# Questions about an antibody Fv against a Mariniradius DUF4174 protein

The target, a DUF4174 domain-containing protein from Mariniradius: MQWKNRVVVYFPEKGKSLEAKGLEEEMAELKLVWFNLDNDLKTNYPKPIHPDFVHSLKGKFDDVSPGSWVLLGLDGGIKLSGRGDPDWKLIFSTINSMPMRRAETKREIYF

The starting antibody Fv: VH: EVQLVQSGAEVKKPGASVKVSCKASGYSFTAYFIYWVRQAPGQGLEWIGEIATQDGSTNFNEKFKSRATLTVDTSTSTAYLELSSLRSEDTAVYYCARYPVPDYWGQGTLVTVSS VL: DIQMTQSPSSLSASVGDRVTITCKASQNIDKYLAWFQQKPGKAPKGLIRSASRLESGVPSRFSGSGSGTDFTLTISSLQPEDFATYYCQQKYKLPWTFGQGTKVEIK

Predicted complex (target, then binder):
Amino acid sequence: MQWKNRVVVYFPEKGKSLEAKGLEEEMAELKLVWFNLDNDLKTNYPKPIHPDFVHSLKGKFDDVSPGSWVLLGLDGGIKLSGRGDPDWKLIFSTINSMPMRRAETKREIYF
Amino acid sequence: EVQLVQSGAEVKKPGASVKVSCKASGYSFTAYFIYWVRQAPGQGLEWIGEIATQDGSTNFNEKFKSRATLTVDTSTSTAYLELSSLRSEDTAVYYCARYPVPDYWGQGTLVTVSS
Amino acid sequence: DIQMTQSPSSLSASVGDRVTITCKASQNIDKYLAWFQQKPGKAPKGLIRSASRLESGVPSRFSGSGSGTDFTLTISSLQPEDFATYYCQQKYKLPWTFGQGTKVEIK
Repeated sequence: MQWKNRVVVYFPEKGKSLEAKGLEEEMAELKLVWFNLDNDLKTNYPKPIHPDFVHSLKGKFDDVSPGSWVLLGLDGGIKLSGRGDPDWKLIFSTINSMPMRRAETKREIYF
Repeated sequence: EVQLVQSGAEVKKPGASVKVSCKASGYSFTAYFIYWVRQAPGQGLEWIGEIATQDGSTNFNEKFKSRATLTVDTSTSTAYLELSSLRSEDTAVYYCARYPVPDYWGQGTLVTVSS
Repeated sequence: DIQMTQSPSSLSASVGDRVTITCKASQNIDKYLAWFQQKPGKAPKGLIRSASRLESGVPSRFSGSGSGTDFTLTISSLQPEDFATYYCQQKYKLPWTFGQGTKVEIK
């Protein structure tokens, strides 16, 4: 599976949901998708998601405490991690500071 | 290329404090979290707590919460564990580790607490 | 706290042997279990996460299985570099707790 997006993965606390309202244009410009790893998977990714993908993410990041989030770059590498609600301003500024050379050196992302 | 290099061994008396450093290199410091684990001589491993390097927020094992302080200095890419009111039972090797995947560990810091 | 109990506490084995180590949790931890290898004077090294997922670079002779409360680490054909102490750790509920360890020694 090849990944052409930057990804935010949110590991929710009970009773919490990822808040991303009003950011759709900026996310599309940055090729940024998010996944809220609740029992009911929520995402802005436009295509169906195989259940094995969710299981694989949870297994890969099994040491990430609830109420945390991770930013993955186009190469699938972790670029930023944080707690609480995703800090979208920080996430956007982090993405925008990445060298153009990273965009030229794509890596296959396995989920 | 990813390295976590810890400060050297310490000898302390009961009631003193110790501050162990963990300097990270080879990666973006704020991309990952840091956790701390200790190992008493001949014993197993004990998780002390963790810190989000981006904003300094922490989670602690309740056993240590009243005596342990975790901090980071993002300008030097260094995490710190301070443990106060030391007792002989605190004699251990203290490790830092970064997470999530893949995890890398520091080399350990022996802290000896003796009268 | 969730208690993790390993069996055996030590074992002696020869190169080429199949080695099995078990870990029991005091309550259901789903698949949130990791295995670590530690050699004398060294930091632990992650082998397995989520009960059965091998860490990057870990030889395929290592495997993990189990869910709920009963977990197993298997080394299918023991190599000289595998003589070490092995720890399980649960990642289900704070505080993250470790088993007491299993020392694997040369026979």

The site spans target K79–R83 in a strand, neighbouring I78, a partly acidic loop at D62–P66, and helical G59–F61, L90 and T94. Numbering runs sequentially along each chain. Antibody residues are marked heavy-chain or light-chain; the rest belong to the target. All structures and binding changes here are computed, not measured.

## The strand and the acidic loop

Trial 1. Heavy-chain Y32 touches I78, while light-chain R49 contacts K60 and forms salt bridges with D62 and D63. Does combining heavy-chain Y32→V with light-chain R49→M enhance affinity over the parent, the best design so far?

Prediction: No, greatly diminished. No reliable binding geometry emerges. Losing the salt bridges is a plausible cause, though the tyrosine may matter too.

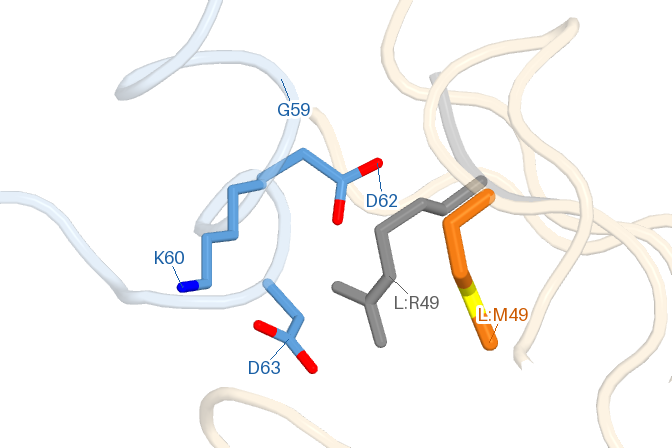
Light-chain R49→M overlaid on the parent's pose, with the old side chain gray, the new orange, and target G59, K60, D62 and D63 blue. Only one of the repeated predictions is pictured each time, with dashes for its possible hydrogen bonds; some don't hold up in repeat predictions, and the text doesn't count them.

Trial 2. Heavy-chain F33 rests against S68, S81 and G82. Does F33→W make a stronger binder, a weaker one, or no change?

Prediction: Essentially no change. Tryptophan covers S81–R83 and hydrogen-bonds to the S81 backbone, but bonds lost elsewhere may offset this.

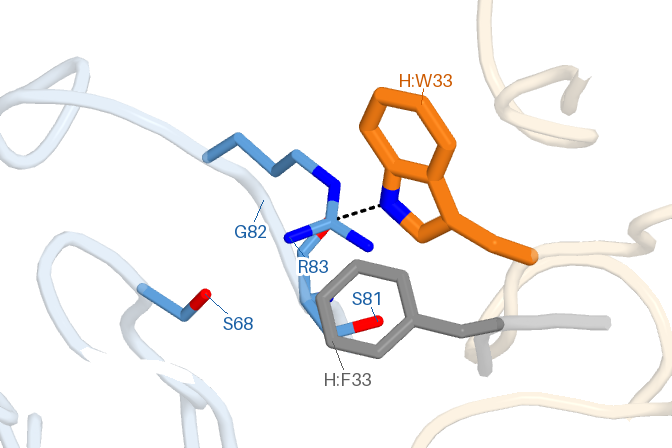
Heavy-chain F33→W beside target S68 and S81–R83.

Trial 3. Heavy-chain Y99 touches D63, and light-chain R53 touches K60. How do heavy-chain Y99→N and light-chain R53→H affect the bound state?

Prediction: It is about unaltered. The new residues only graze R83 and D62, respectively. The contacts do not explain this tolerance.

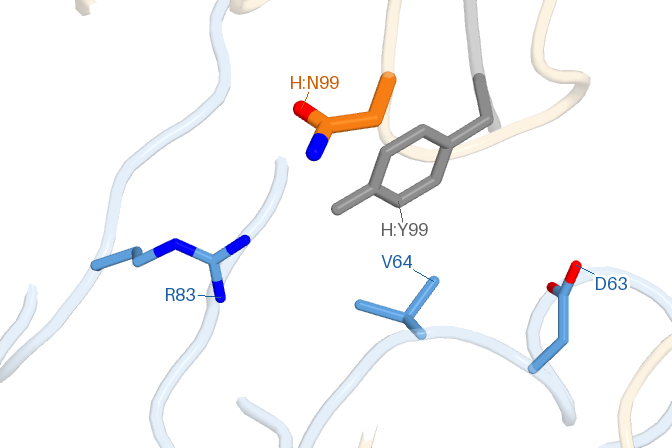
Heavy-chain Y99→N with target D63, V64 and R83.

Trial 4. Light-chain S50 hydrogen-bonds to D62 and the G59 backbone. Is S50→Y harmful or helpful to the complex?

Prediction: Helpful, and this becomes the parent. Tyrosine keeps a backbone bond to D62 and lies against H55, K58 and G59. That broader contact may account for the gain in this setting.

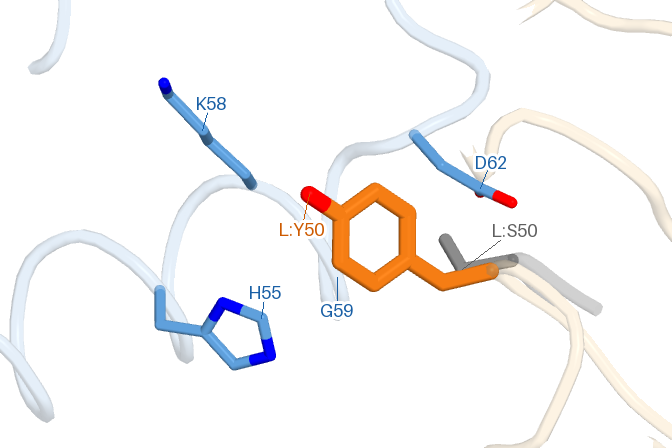
Light-chain S50→Y with target H55, K58, G59 and D62.

## The strand edge and the region around S65

Trial 5. Heavy-chain A31 sits against I78 and K79 and pairs backbones with S81. Is A31→Q expected to enhance or reduce affinity?

Prediction: Expected to reduce it. Glutamine loses I78, and both it and heavy-chain T30 lose backbone pairing with S81. The longer side chain probably fits poorly against the strand.

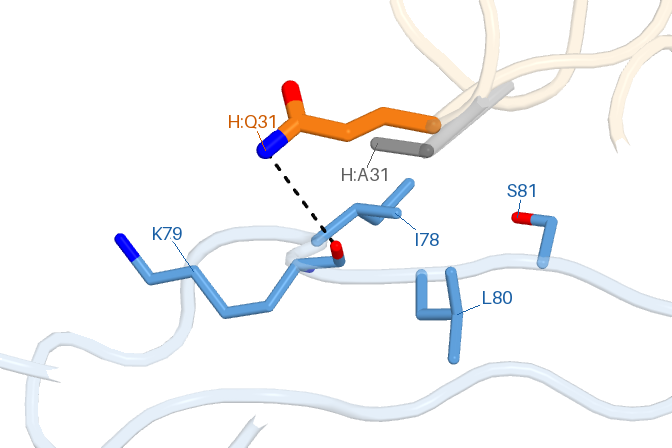
Heavy-chain A31→Q beside target I78–S81.

Trial 6. Heavy-chain D55 grazes R83, and light-chain W96 rests on S65. Do heavy-chain D55→S and light-chain W96→H enhance affinity over the parent?

Prediction: Yes, enhanced, and both carry forward. Serine scarcely reaches L90, histidine hydrogen-bonds to S65, and heavy-chain Y99 gains a bond to the D63 backbone. Better polar pairing with the loop may help, but neither substitution is tested alone.

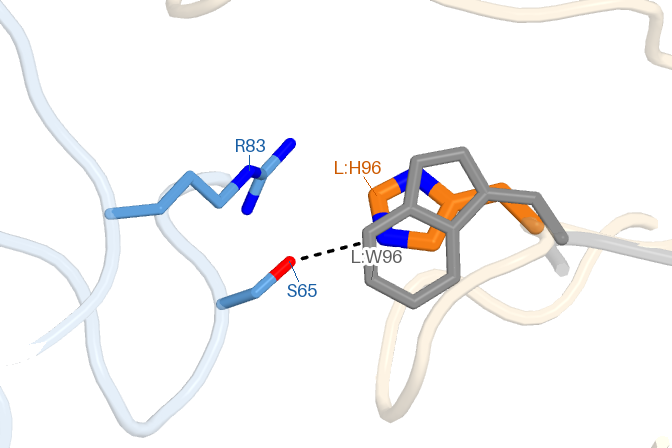
Light-chain W96→H near target S65 and R83, with the old binder overlaid on the new pose.

Trial 7. Heavy-chain F33 covers S81–R83, while heavy-chain V101 touches D63 and bonds to it through its backbone. Do F33→Y and V101→N give stronger, weaker or unchanged binding?

Prediction: Weaker. Tyrosine adds a hydrogen bond to the R83 backbone and asparagine adds one to D62. These may not repay the cost of removing water from the polar groups.

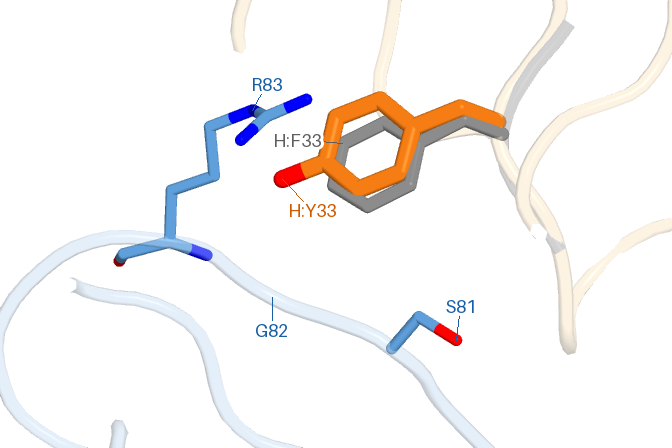
Heavy-chain F33→Y against target S81–R83.

Trial 8. Heavy-chain A31 contacts I78, K79 and S81, while heavy-chain Y99 hydrogen-bonds to D63 and S65. What do A31→V and Y99→Q do to the bound state?

Prediction: It is greatly destabilised. Valine keeps alanine's contacts, but glutamine bonds to R83 instead of the loop, and light-chain H96 loses its S65 bond. A loosened hold on the loop is a likely cause, although valine may contribute.

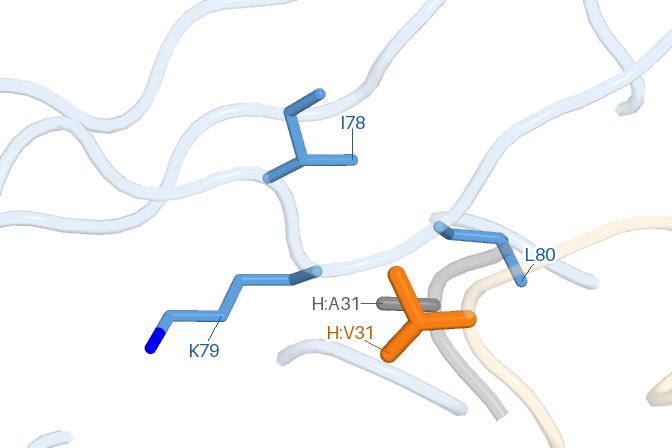
Heavy-chain A31→V beside target I78–L80.

## The nonpolar patches and D63

Trial 9. Heavy-chain Q54 touches L80, and heavy-chain P100 touches V64. Are Q54→L and P100→L harmful or helpful together?

Prediction: Neither; roughly neutral. The leucines additionally reach L90 and I78, respectively, but heavy-chain Y99 and V101 lose contacts with D63, perhaps cancelling the benefit.

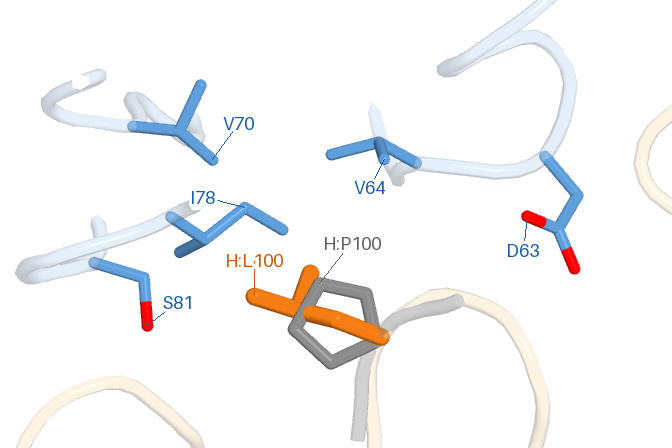
Heavy-chain P100→L among target D63, V64, V70, I78 and S81.

Trial 10. Heavy-chain Y99 bonds to D63 and S65, and light-chain Y32 lies against S65 and P66. Should heavy-chain Y99→R with light-chain Y32→D enhance or reduce affinity?

Prediction: Expected to reduce it sharply. Arginine forms a salt bridge with D63, but aspartate finds no lasting contact and the antibody shifts. The charge pair apparently cannot replace the lost hydrogen bonds and aromatic packing.

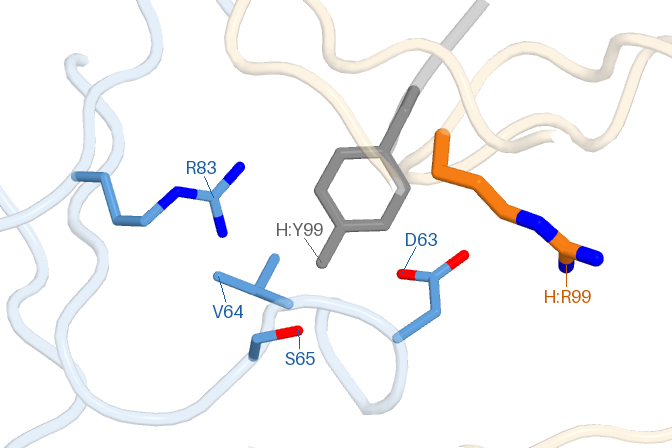
Heavy-chain Y99→R with target D63–S65 and R83.

Trial 11. Heavy-chain P100 touches V64, and light-chain Y50 now rests on D62. Do heavy-chain P100→N and light-chain Y50→W improve on the parent's affinity?

Prediction: No, it is diminished. Tryptophan retains D62, while asparagine only brushes D63 and V64. Lost nonpolar contact with V64 may be responsible, though the larger ring cannot be excluded.

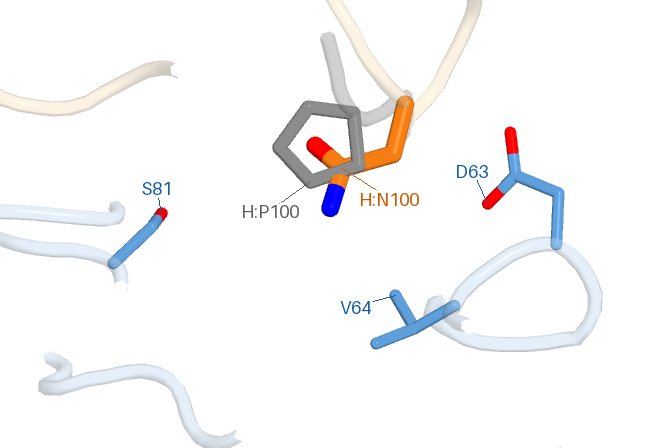
Heavy-chain P100→N near target D63, V64 and S81.

Trial 12. Heavy-chain Q54 touches L80, while heavy-chain P102 has no persistent target contact. Do Q54→K and P102→G make a stronger binder, a weaker one, or no change?

Prediction: A stronger binder, which becomes the parent. Lysine spans L80 and L90, and the glycine backbone hydrogen-bonds to D63. Lysine's hydrocarbon stem suits leucines, and glycine has a backbone NH that proline lacks, so either could contribute.

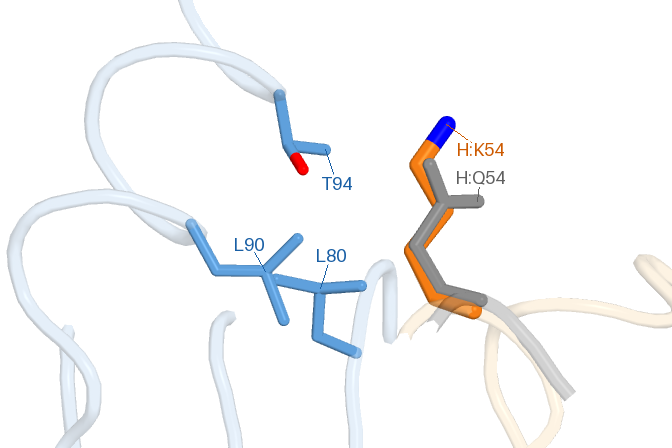
Heavy-chain Q54→K with target L80, L90 and T94.

## The light chain around D62

Trial 13. Light-chain R53 bonds to the G59 backbone and forms a salt bridge with D62; light-chain Y92 touches P66. How do R53→H and Y92→F affect the bound state?

Prediction: It is essentially unaltered. Histidine hydrogen-bonds to D62 and phenylalanine keeps P66, suggesting that this salt bridge and the tyrosine hydroxyl are dispensable.

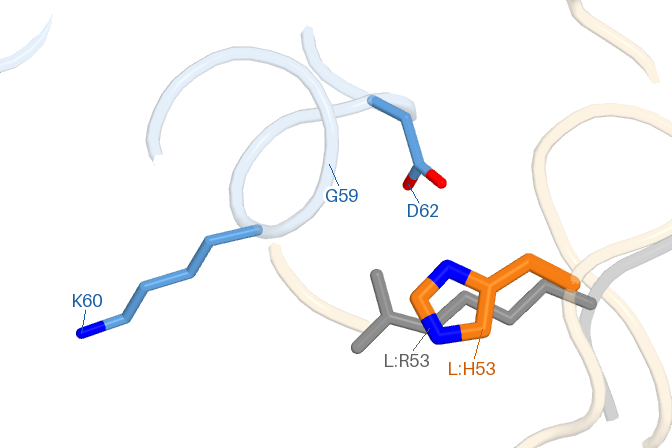
Light-chain R53→H beside target G59, K60 and D62.

Trial 14. Light-chain Y50 and R53 both contact D62, the arginine also reaching G59. Do Y50→S and R53→T harm or help the complex?

Prediction: Neither; roughly neutral. Serine bonds to the D62 backbone, and threonine also bonds to D62. These bonds may compensate for the ring, which has already lost its earlier packing against H55, K58 and G59.

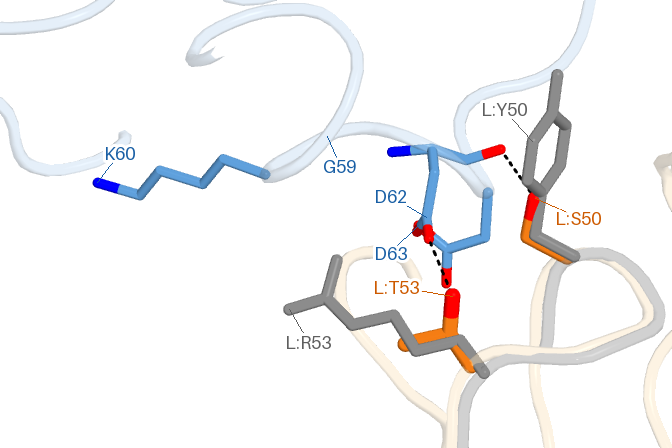
Light-chain Y50→S and R53→T with target G59, K60, D62 and D63.

## Aromatic contacts along the strand and at P66

Trial 15. Heavy-chain F33 covers S81–R83, and heavy-chain K54 spans L80 and L90. Are F33→Q and K54→H expected to enhance or reduce affinity?

Prediction: Expected to reduce it. Histidine keeps both leucines and bonds to the S81 backbone, but glutamine hardly meets the strand, and hydrogen bonds to D63 disappear elsewhere. Losing the phenyl ring is a plausible cause.

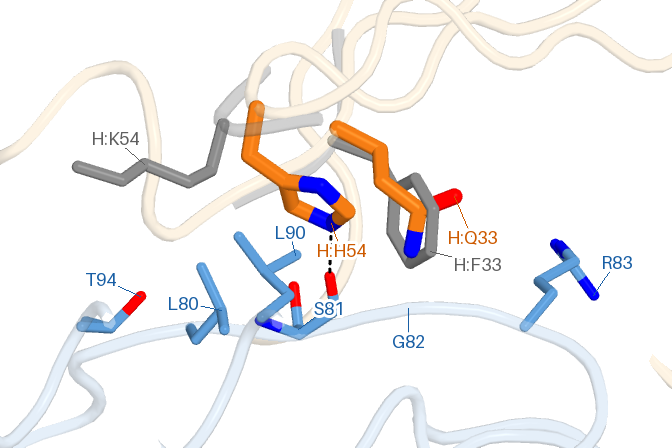
Heavy-chain F33→Q and K54→H with target L80–R83, L90 and T94.

Trial 16. Heavy-chain Y32 rests on I78, and light-chain Y92 on P66. Do heavy-chain Y32→D and light-chain Y92→S enhance affinity over the parent?

Prediction: No, diminished. Aspartate merely skims S81, and serine scarcely reaches P66. Small polar side chains probably cover I78 and P66 less well than rings do.

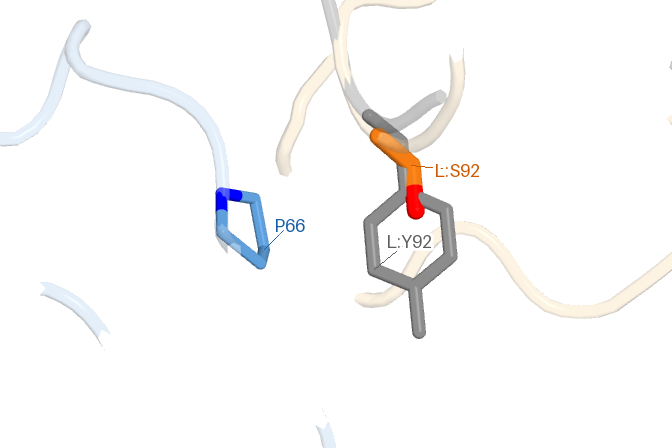
Light-chain Y92→S beside target P66.

## The whole interface

The best design overall: VH: EVQLVQSGAEVKKPGASVKVSCKASGYSFTAYFIYWVRQAPGQGLEWIGEIATKSGSTNFNEKFKSRATLTVDTSTSTAYLELSSLRSEDTAVYYCARYPVGDYWGQGTLVTVSS VL: DIQMTQSPSSLSASVGDRVTITCKASQNIDKYLAWFQQKPGKAPKGLIRYASRLESGVPSRFSGSGSGTDFTLTISSLQPEDFATYYCQQKYKLPHTFGQGTKVEIK

It carries heavy-chain Q54→K, D55→S and P102→G with light-chain S50→Y and W96→H. It is predicted to bind far better than the starting design, and its interface is modelled with confidence.

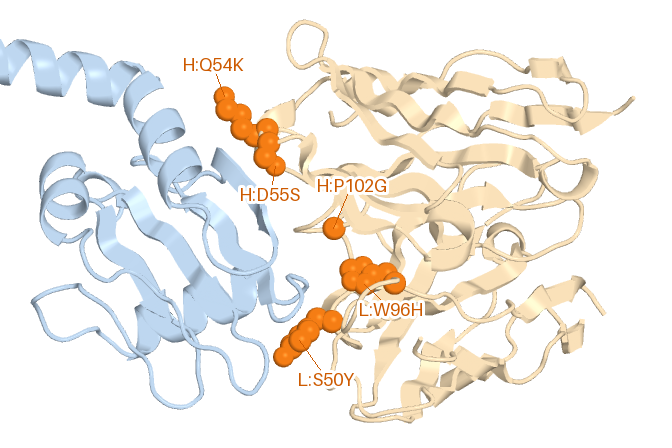
The final complex, with the target pale blue, the antibody pale orange and side chains that differ from the start as orange spheres.

What does this target want from a binder? Along the strand, the predictions favor a small heavy-chain residue 31 that pairs backbones with S81, a ring at heavy-chain 32 against I78, and phenylalanine or tryptophan at heavy-chain 33. Heavy-chain E50 pairs with R83, and heavy-chain K54 reaches L80 and L90, although reaching both does not guarantee a gain.

At the loop, they favor hydrogen bonds from heavy-chain Y99 and the backbone of heavy-chain V101 and G102, a nonpolar heavy-chain residue 100 against V64, and rings at light-chain 32 and 92 around P66. Light-chain R49 supplies positive charge near D62, while light-chain 50 and 53 tolerate several ways of contacting that aspartate.

The predictions argue against glutamine at heavy-chain 31. On the less certain evidence of paired substitutions, they also discourage removing light-chain R49, shrinking the rings that cover the strand, I78 or P66, and replacing heavy-chain Y99 once it bonds to the loop. An extra hydrogen bond or salt bridge is no assurance of better predicted binding.